# A nanobody against a hydrophobic site on a Holdemania sugar transporter

A binder for this site must cover nonpolar side chains spread over helices and loops while accommodating the glutamates and exposed backbone groups beside them. The target is the PTS N-acetylglucosamine transporter subunit IIBC from Holdemania, and the sequence may represent a single domain.

Target sequence: MRKFLIATHGTLASGIQNALRIITGEIDRVMVIDAFAGPENPVNQIQIYFDQLNDQDEVIILTDLPGGSVNQMLIRYVKRPQTHLVSGVNLSLVLALILDPGEMDTCSLIRQAIPEARQQMLYINEKVEQMSAELNAFF

Starting nanobody (VHH): QVQLQESGGGLVEAGGSLRLSCLGSGLTKLLSRRGWFRQAPGKEREFVASIDLIDGSTNYADSVKGRFTISRDNAKNTVYLQMSSLKPEDTAVYYCAGAYYNFKMVWGQGTQVTVSS

This is the structural model for those sequences.
């Protein structure tokens, strides 16, 4: 099964999960680690998550800052088969990954999803000025 | 990829009613908004109606307000356009449209609506 682990400094991971629930209604494959948000040691939380996985499970790990402490704790797990680590998580990226119907191999999915997520970072003031009256009325 | 398919077009007498349907397939949860445009022969495509897929808020062109109603059935992945009090001026190809969260559009193939006098 393709599973998702979102791990971030603070409650960003839980915030993304809550937004996913509102938009998609389905988050069964999503686990979160809000690192340093409470007393739990993030290293232990990560270990427990991976200890509970089936050998057949594929995991996409999504972290905040590349090279940050959360990202560094997870780098060792890329040696695990079918385990992928991606930094710079945002809601757009998670949506693109989680809504894939499973027709695409995971590496190709990740390579496609990253640039699509980046394209959703828009300065809307300029976008509206460039948009036709017809399309503005649609929105 | 999202795909949109219109149905329900046809010939109707002035003053009559018609309901258009737009079935979505693929990753339709990636769409923020769906709606309808139309294009009459020799004219530019114009906006008709749209609906937000989360909160259900609607927009209508002034030319159709009070006569057309857009609605959705998220469980069936379908958006409807109920057209009432039809006029010959409503004759056009009606296109279902959807918008991704990055403002990119996806379009259906179109369905002909012809309103006879």
């Amino acid at each position: 099964m393709r599973k998702f682990l979102i791990a971030t400094h603070g409650t960003l991971a839980s915030g993304i999960q809550n937004a996913l629930r509102i938009i998609t209604g389905e988050i069964d494959r999503v686990m979160v680690i809000d690192a340093f948000a409470g007393p739990e040691n993030p290293v232990n939380q990560i270990q427990i998550y991976f200890d509970q996985l089936n050998d057949q499970d594929e995991v996409i790990i999504l972290t905040d800052l590349p090279g940050g402490s959360v990202n560094q704790m997870l780098i060792r797990y890329v040696k695990r088969p079918q385990t992928h680590l991606v930094s710079g998580v945002n809601l757009s990226l998670v949506l693109a990954l989680i809504l894939d119907p499973g027709e695409m191999d995971t590496c190709s999915l990740i390579r496609q999803a990253i640039p699509e997520a980046r394209q959703q970072m828009l300065y809307i003031n300029e976008k509206v000025e460039q948009m036709s009256a017809e399309l503005n009325a649609f929105f | 990829q999202v795909q949109l398919q219109e149905s329900g077009g046809g010939l109707v007498e002035a003053g009559g009613s018609l309901r258009l349907s737009c079935l979505g397939s693929g990753l339709t949860k990636l769409l923020s908004r769906r709606g309808w445009f139309r294009q009459a022969p020799g004219k530019e495509r114009e906006f008709v109606a749209s609906i937000d897929l989360i909160d259900g808020s609607t927009n209508y062109a002034d030319s159709v307000k009070g006569r057309f109603t857009i609605s959705r059935d998220n469980a069936k992945n379908t958006v409807y356009l109920q057209m009432s009090s039809l006029k010959p001026e409503d004759t056009a190809v009606y296109y279902c449209a959807g918008a991704y969260y990055n403002f990119k559009m996806v379009w259906g193939q179109g369905t002909q609506v012809t309103v006879s006098s």

All structures and binding outcomes here are computed, not measured. Residues are numbered sequentially along each chain, without an antibody numbering scheme.

Initially, the binder's Arg33, Phe37, Phe47, Ser50, Ala99 and Met105 surround target Phe138, while CDR1 lies against target Leu99. Each mutant is made from the running best, at first the starting nanobody.

## 1. L30K + I54M

When L30K + I54M is introduced, predicted binding improves. In CDR1, Leu30 rests on target Leu99, whereas Lys30 forms a salt bridge with target Glu116. In CDR2, Met54 packs against target Ile23, which Ile54 only grazes. Elsewhere, binder Phe47 gains a backbone hydrogen bond to target Glu134, and binder Lys29 loses one to target Thr24. This mutant alone cannot apportion the credit, and both substitutions are carried forward.

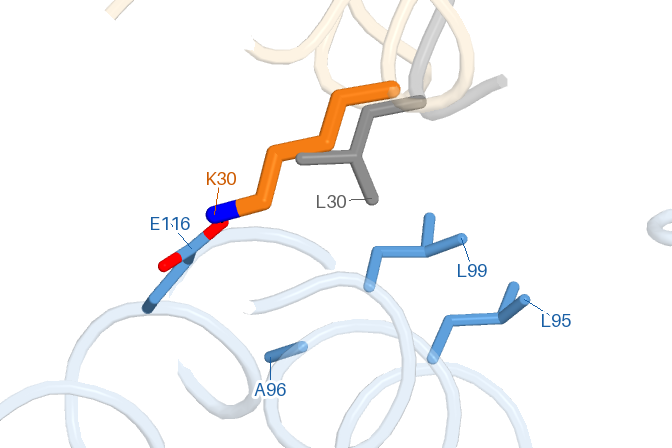
L30K is shown with the old side chain gray, the new one orange, and target Leu95, Ala96, Leu99 and Glu116 blue. Each close-up shows one of several predicted models, with close polar atoms joined by dashes; a bond that most other predictions lack is treated as absent in the text.

## 2. K29Y + K30S

Relative to the running best, K29Y + K30S gives a far poorer predicted binder. Beforehand, binder Lys29 touches target Leu99 and binder Lys30 pairs with target Glu116; the mutant cannot be placed reliably. Removing two positive charges near target glutamates may be responsible, and the lysines stay.

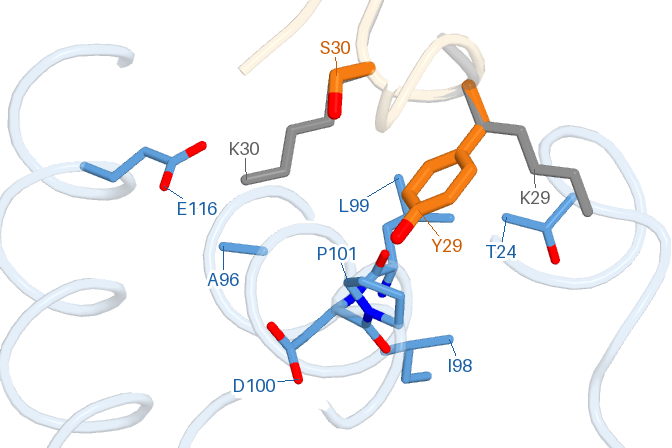
K29Y + K30S is overlaid on the earlier pose, near target Thr24, Leu99, Pro101 and Glu116.

## 3. L27F + N102S

The L27F + N102S mutant is predicted to associate less readily than the running best. Leu27 in CDR1 lies against target Pro101, and Asn102 in CDR3 against target Gln120, but the positions of their replacements are uncertain. The larger ring may fit poorly, or the shorter serine may lose reach. Neither is kept.

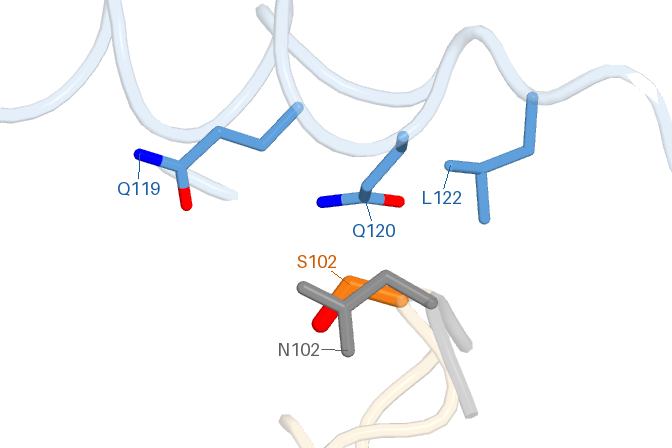
N102S is shown with target Gln119, Gln120 and Leu122.

## 4. K30P

Introducing K30P weakens predicted binding. Binder Pro30 touches target Leu99 but gives up the salt bridge to Glu116. Other contacts shift: binder Leu27 leaves target Pro101, while binder Arg45 pairs with target Glu134. Both the lost charge and proline's constraint on the loop could contribute, and Lys30 remains.

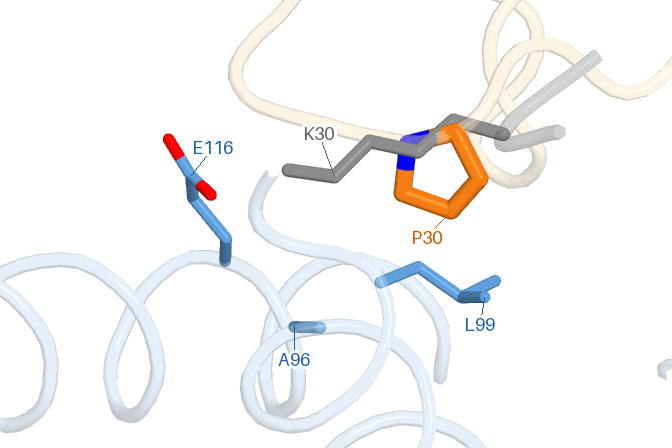
K30P is shown with target Ala96, Leu99 and Glu116.

## 5. F103Y

Relative to the running best, F103Y yields a roughly equivalent predicted binder. Phe103 in CDR3 contacts target Leu122, Ile124, Lys127 and Phe139; tyrosine keeps Ile124 and Phe139 and trades the others for Met131. Two backbone hydrogen bonds disappear elsewhere. This largely nonpolar patch seems to accept either ring, and phenylalanine is retained.

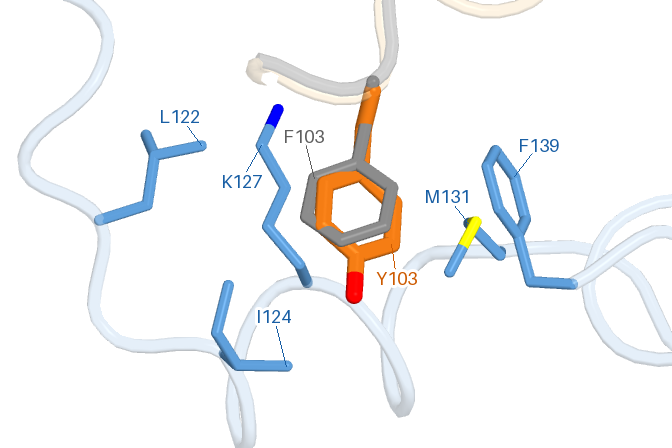
F103Y is shown among target Leu122, Ile124, Lys127, Met131 and Phe139.

## 6. D55G

The D55G mutant is predicted to associate more readily than the running best. Neither aspartate nor glycine at this CDR2 position makes a lasting contact with the target. Binder Lys29 and Asn59 gain hydrogen bonds to the backbone of target Thr24 and Phe139, respectively, while binder Lys30 loses its salt bridge. The benefit appears indirect, perhaps arising from greater backbone freedom or the removal of a negative charge. D55G is carried forward.

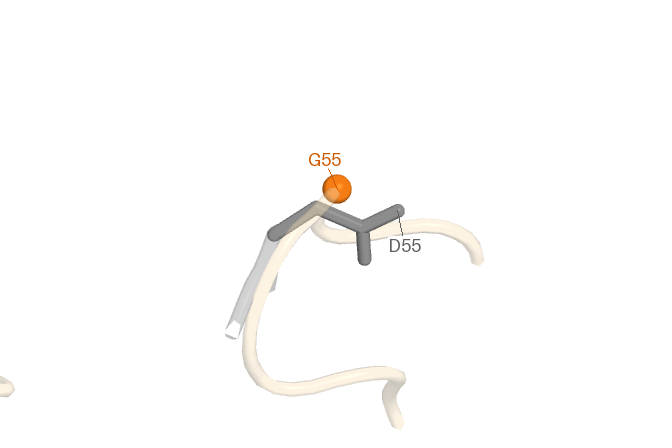
D55G is shown with no target residue close enough to draw.

## 7. R34K + S50L

With R34K + S50L, predicted binding is greatly weakened. Binder Arg34 only brushes target Phe138, but binder Ser50 both packs against that residue and hydrogen-bonds to its backbone. No dependable binding geometry emerges for the mutant. Leucine's bulk and lack of a hydroxyl are plausible causes, although the two substitutions are not separated here. Both are discarded.

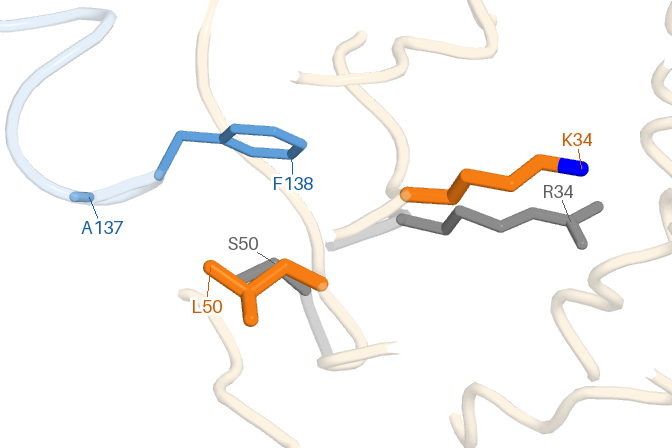
R34K + S50L is shown with target Ala137 and Phe138.

## 8. R34M

R34M makes a binder computed to be about as good as the running best. Methionine, like arginine, makes only glancing contact with target Phe138, suggesting that this CDR1 position does not need a charge. The running best keeps Arg34.

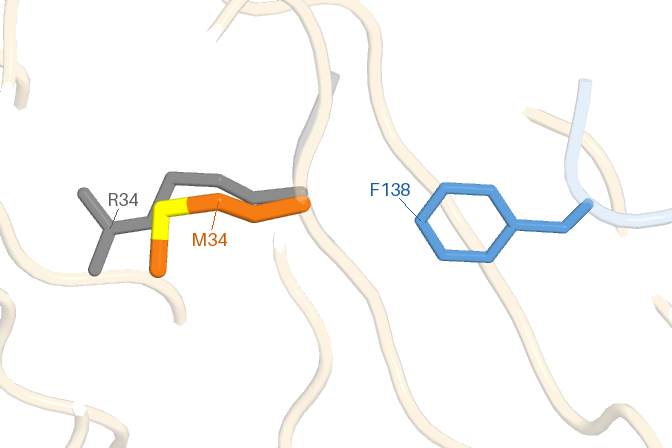
R34M is shown with target Phe138.

## 9. T58A

The T58A mutant is expected to associate about as readily as the running best. Neither side chain at this CDR2 position engages the target consistently. Binder Asn59 loses its hydrogen bond to the backbone of target Phe139, apparently at little cost. Thr58 stays.

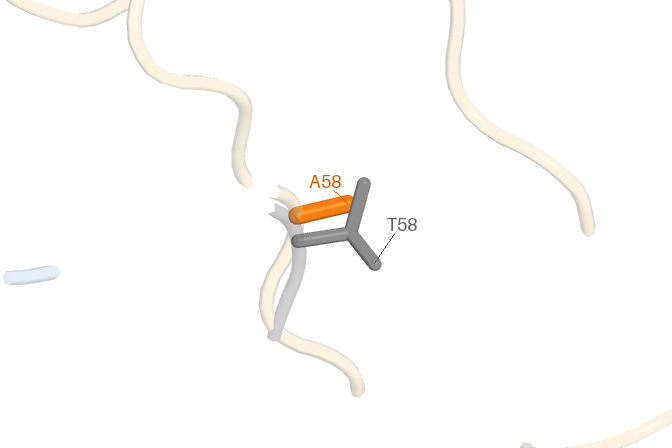
T58A is shown with no target residue within drawing distance.

## 10. Y101K

When Y101K is introduced, predicted binding falls sharply. Tyr101 in CDR3 rests against target Ile23, whereas the lysine mutant has no well-defined placement. A flexible, charged side chain is probably a poor substitute for a ring on this nonpolar surface, and tyrosine is kept.

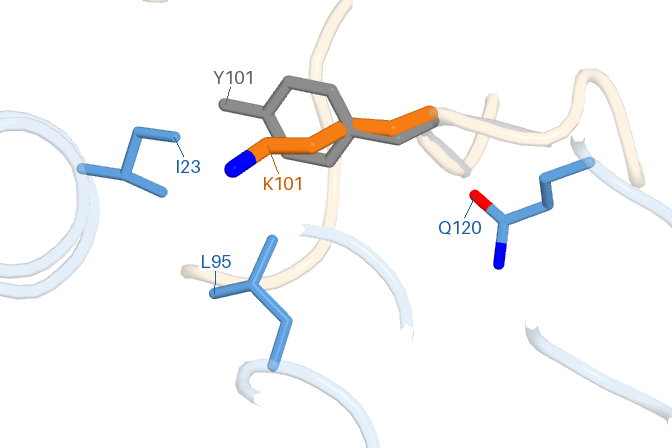
Y101K is overlaid on the earlier pose, near target Ile23, Leu95 and Gln120.

## 11. F103V

Relative to the running best, F103V makes a much poorer predicted binder. Binder Phe103 spans target Leu122, Ile124, Lys127 and Phe139; with valine, the complex cannot be modelled confidently. Since tyrosine is tolerated, the likely requirement is a large ring that reaches across the patch. Phe103 remains.

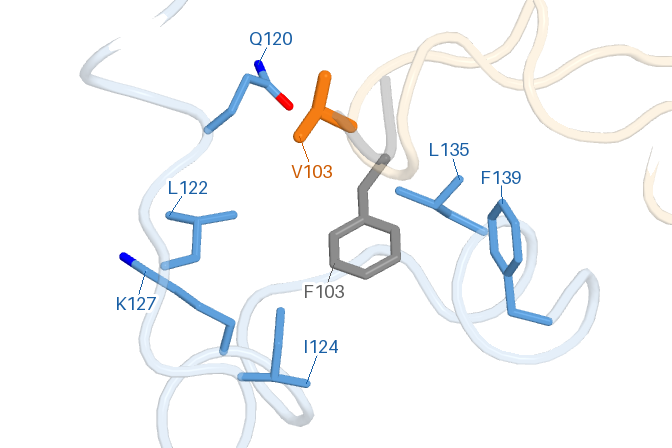
F103V is shown among target Leu122, Ile124, Lys127, Leu135 and Phe139.

## 12. S50Y

The S50Y mutant is predicted to associate far less readily than the running best. It removes the CDR2 serine that hydrogen-bonds to the backbone of target Phe138, and its own contacts are unresolved. Tyrosine also bears a hydroxyl, so limited room is a likely explanation, consistent with the earlier leucine mutant. Ser50 stays.

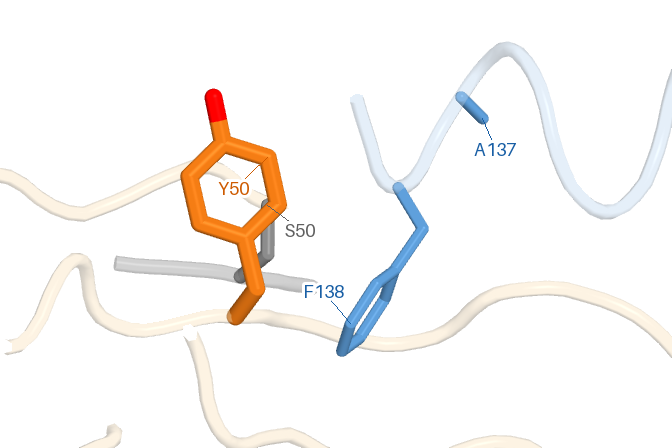
S50Y is shown with target Ala137 and Phe138.

## 13. K30L

Introducing K30L, which restores the starting residue, weakens predicted binding. In the running best, binder Lys30 lies against target Leu99 without its earlier salt bridge, and leucine touches the same residue. The contacts therefore do not explain the difference, although longer-range attraction to target glutamates might. Lysine is retained.

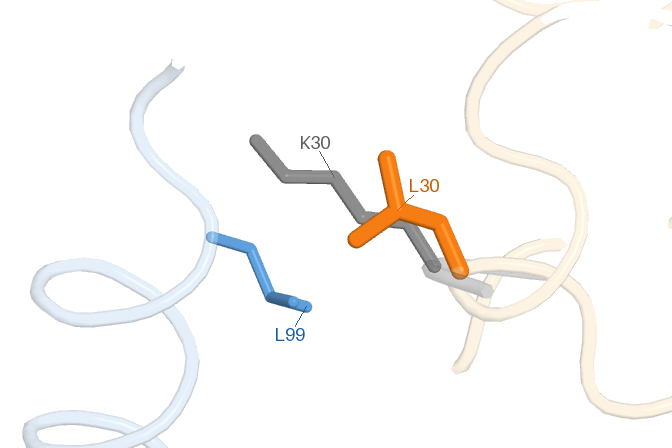
K30L is shown with target Leu99.

## 14. M54I

Relative to the running best, the reversion M54I makes a better predicted binder. Binder Met54 by now contacts target Ile22, whereas isoleucine settles against Ile23, and binder Asn59 loses its hydrogen bond to target Phe139. The branched side chain may fit better in the loop that now contains Gly55. M54I is carried forward, a reminder that substitutions accepted together deserve separate tests.

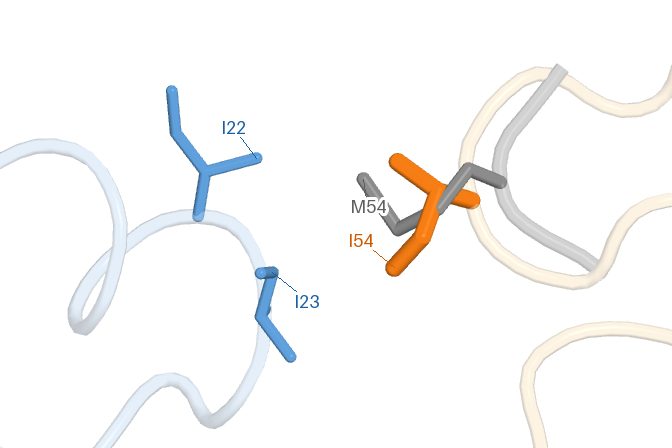
M54I is shown with target Ile22 and Ile23.

## 15. N59I + Y101I

The N59I + Y101I mutant is predicted to associate much less readily than the running best. Binder Asn59 hydrogen-bonds to the backbone of target Ala137, whereas Ile59 merely skims that residue, Phe138 and Phe139. Binder position 101 exchanges target Ile23 for Gln120. Salt bridges form to target Glu116 and Glu134, but binder Lys29 loses its polar contacts with target Thr24 and Glu26. Either substitution could account for the decline, and neither is kept.

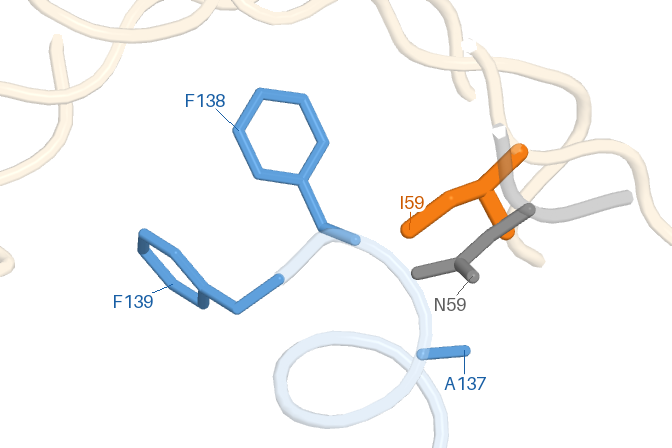
N59I is shown with target Ala137, Phe138 and Phe139.

## The final design and what the target wants

The best design overall is mutant 14, which differs from the start by L30K + D55G. It is predicted to bind far better than the starting nanobody, with moderate confidence in the modelled interface.

Final sequence: QVQLQESGGGLVEAGGSLRLSCLGSGLTKKLSRRGWFRQAPGKEREFVASIDLIGGSTNYADSVKGRFTISRDNAKNTVYLQMSSLKPEDTAVYYCAGAYYNFKMVWGQGTQVTVSS

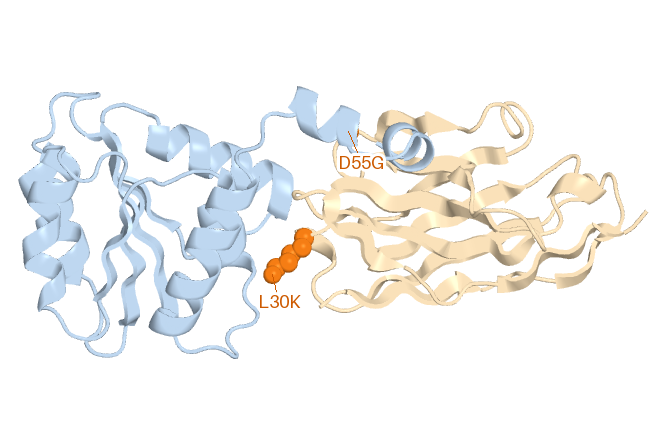
The final complex is shown with the target pale blue, the binder pale orange, and the L30K + D55G positions as orange spheres.

The predictions favor a binder that encloses target Phe138 and Phe139 and hydrogen-bonds to the adjacent backbone. Binder Phe37, Phe47, Ala99 and Met105 supply nonpolar packing, though none is varied here, while Arg33, Ser50 and Asn59 supply hydrogen bonds. The preferred binder side chains are a small polar one at 50, aromatic rings at 101 and 103, lysine at 30, isoleucine at 54 and, away from direct contact, glycine at 55. Positions 34 and 58 tolerate methionine and alanine, respectively.

The predictions disfavor bulk at binder position 50, lysine at 101, a short side chain at 103, and leucine or proline at 30. Replacing binder Leu27, Lys29, Asn59 or Asn102 also looks risky, although that evidence comes only from paired substitutions.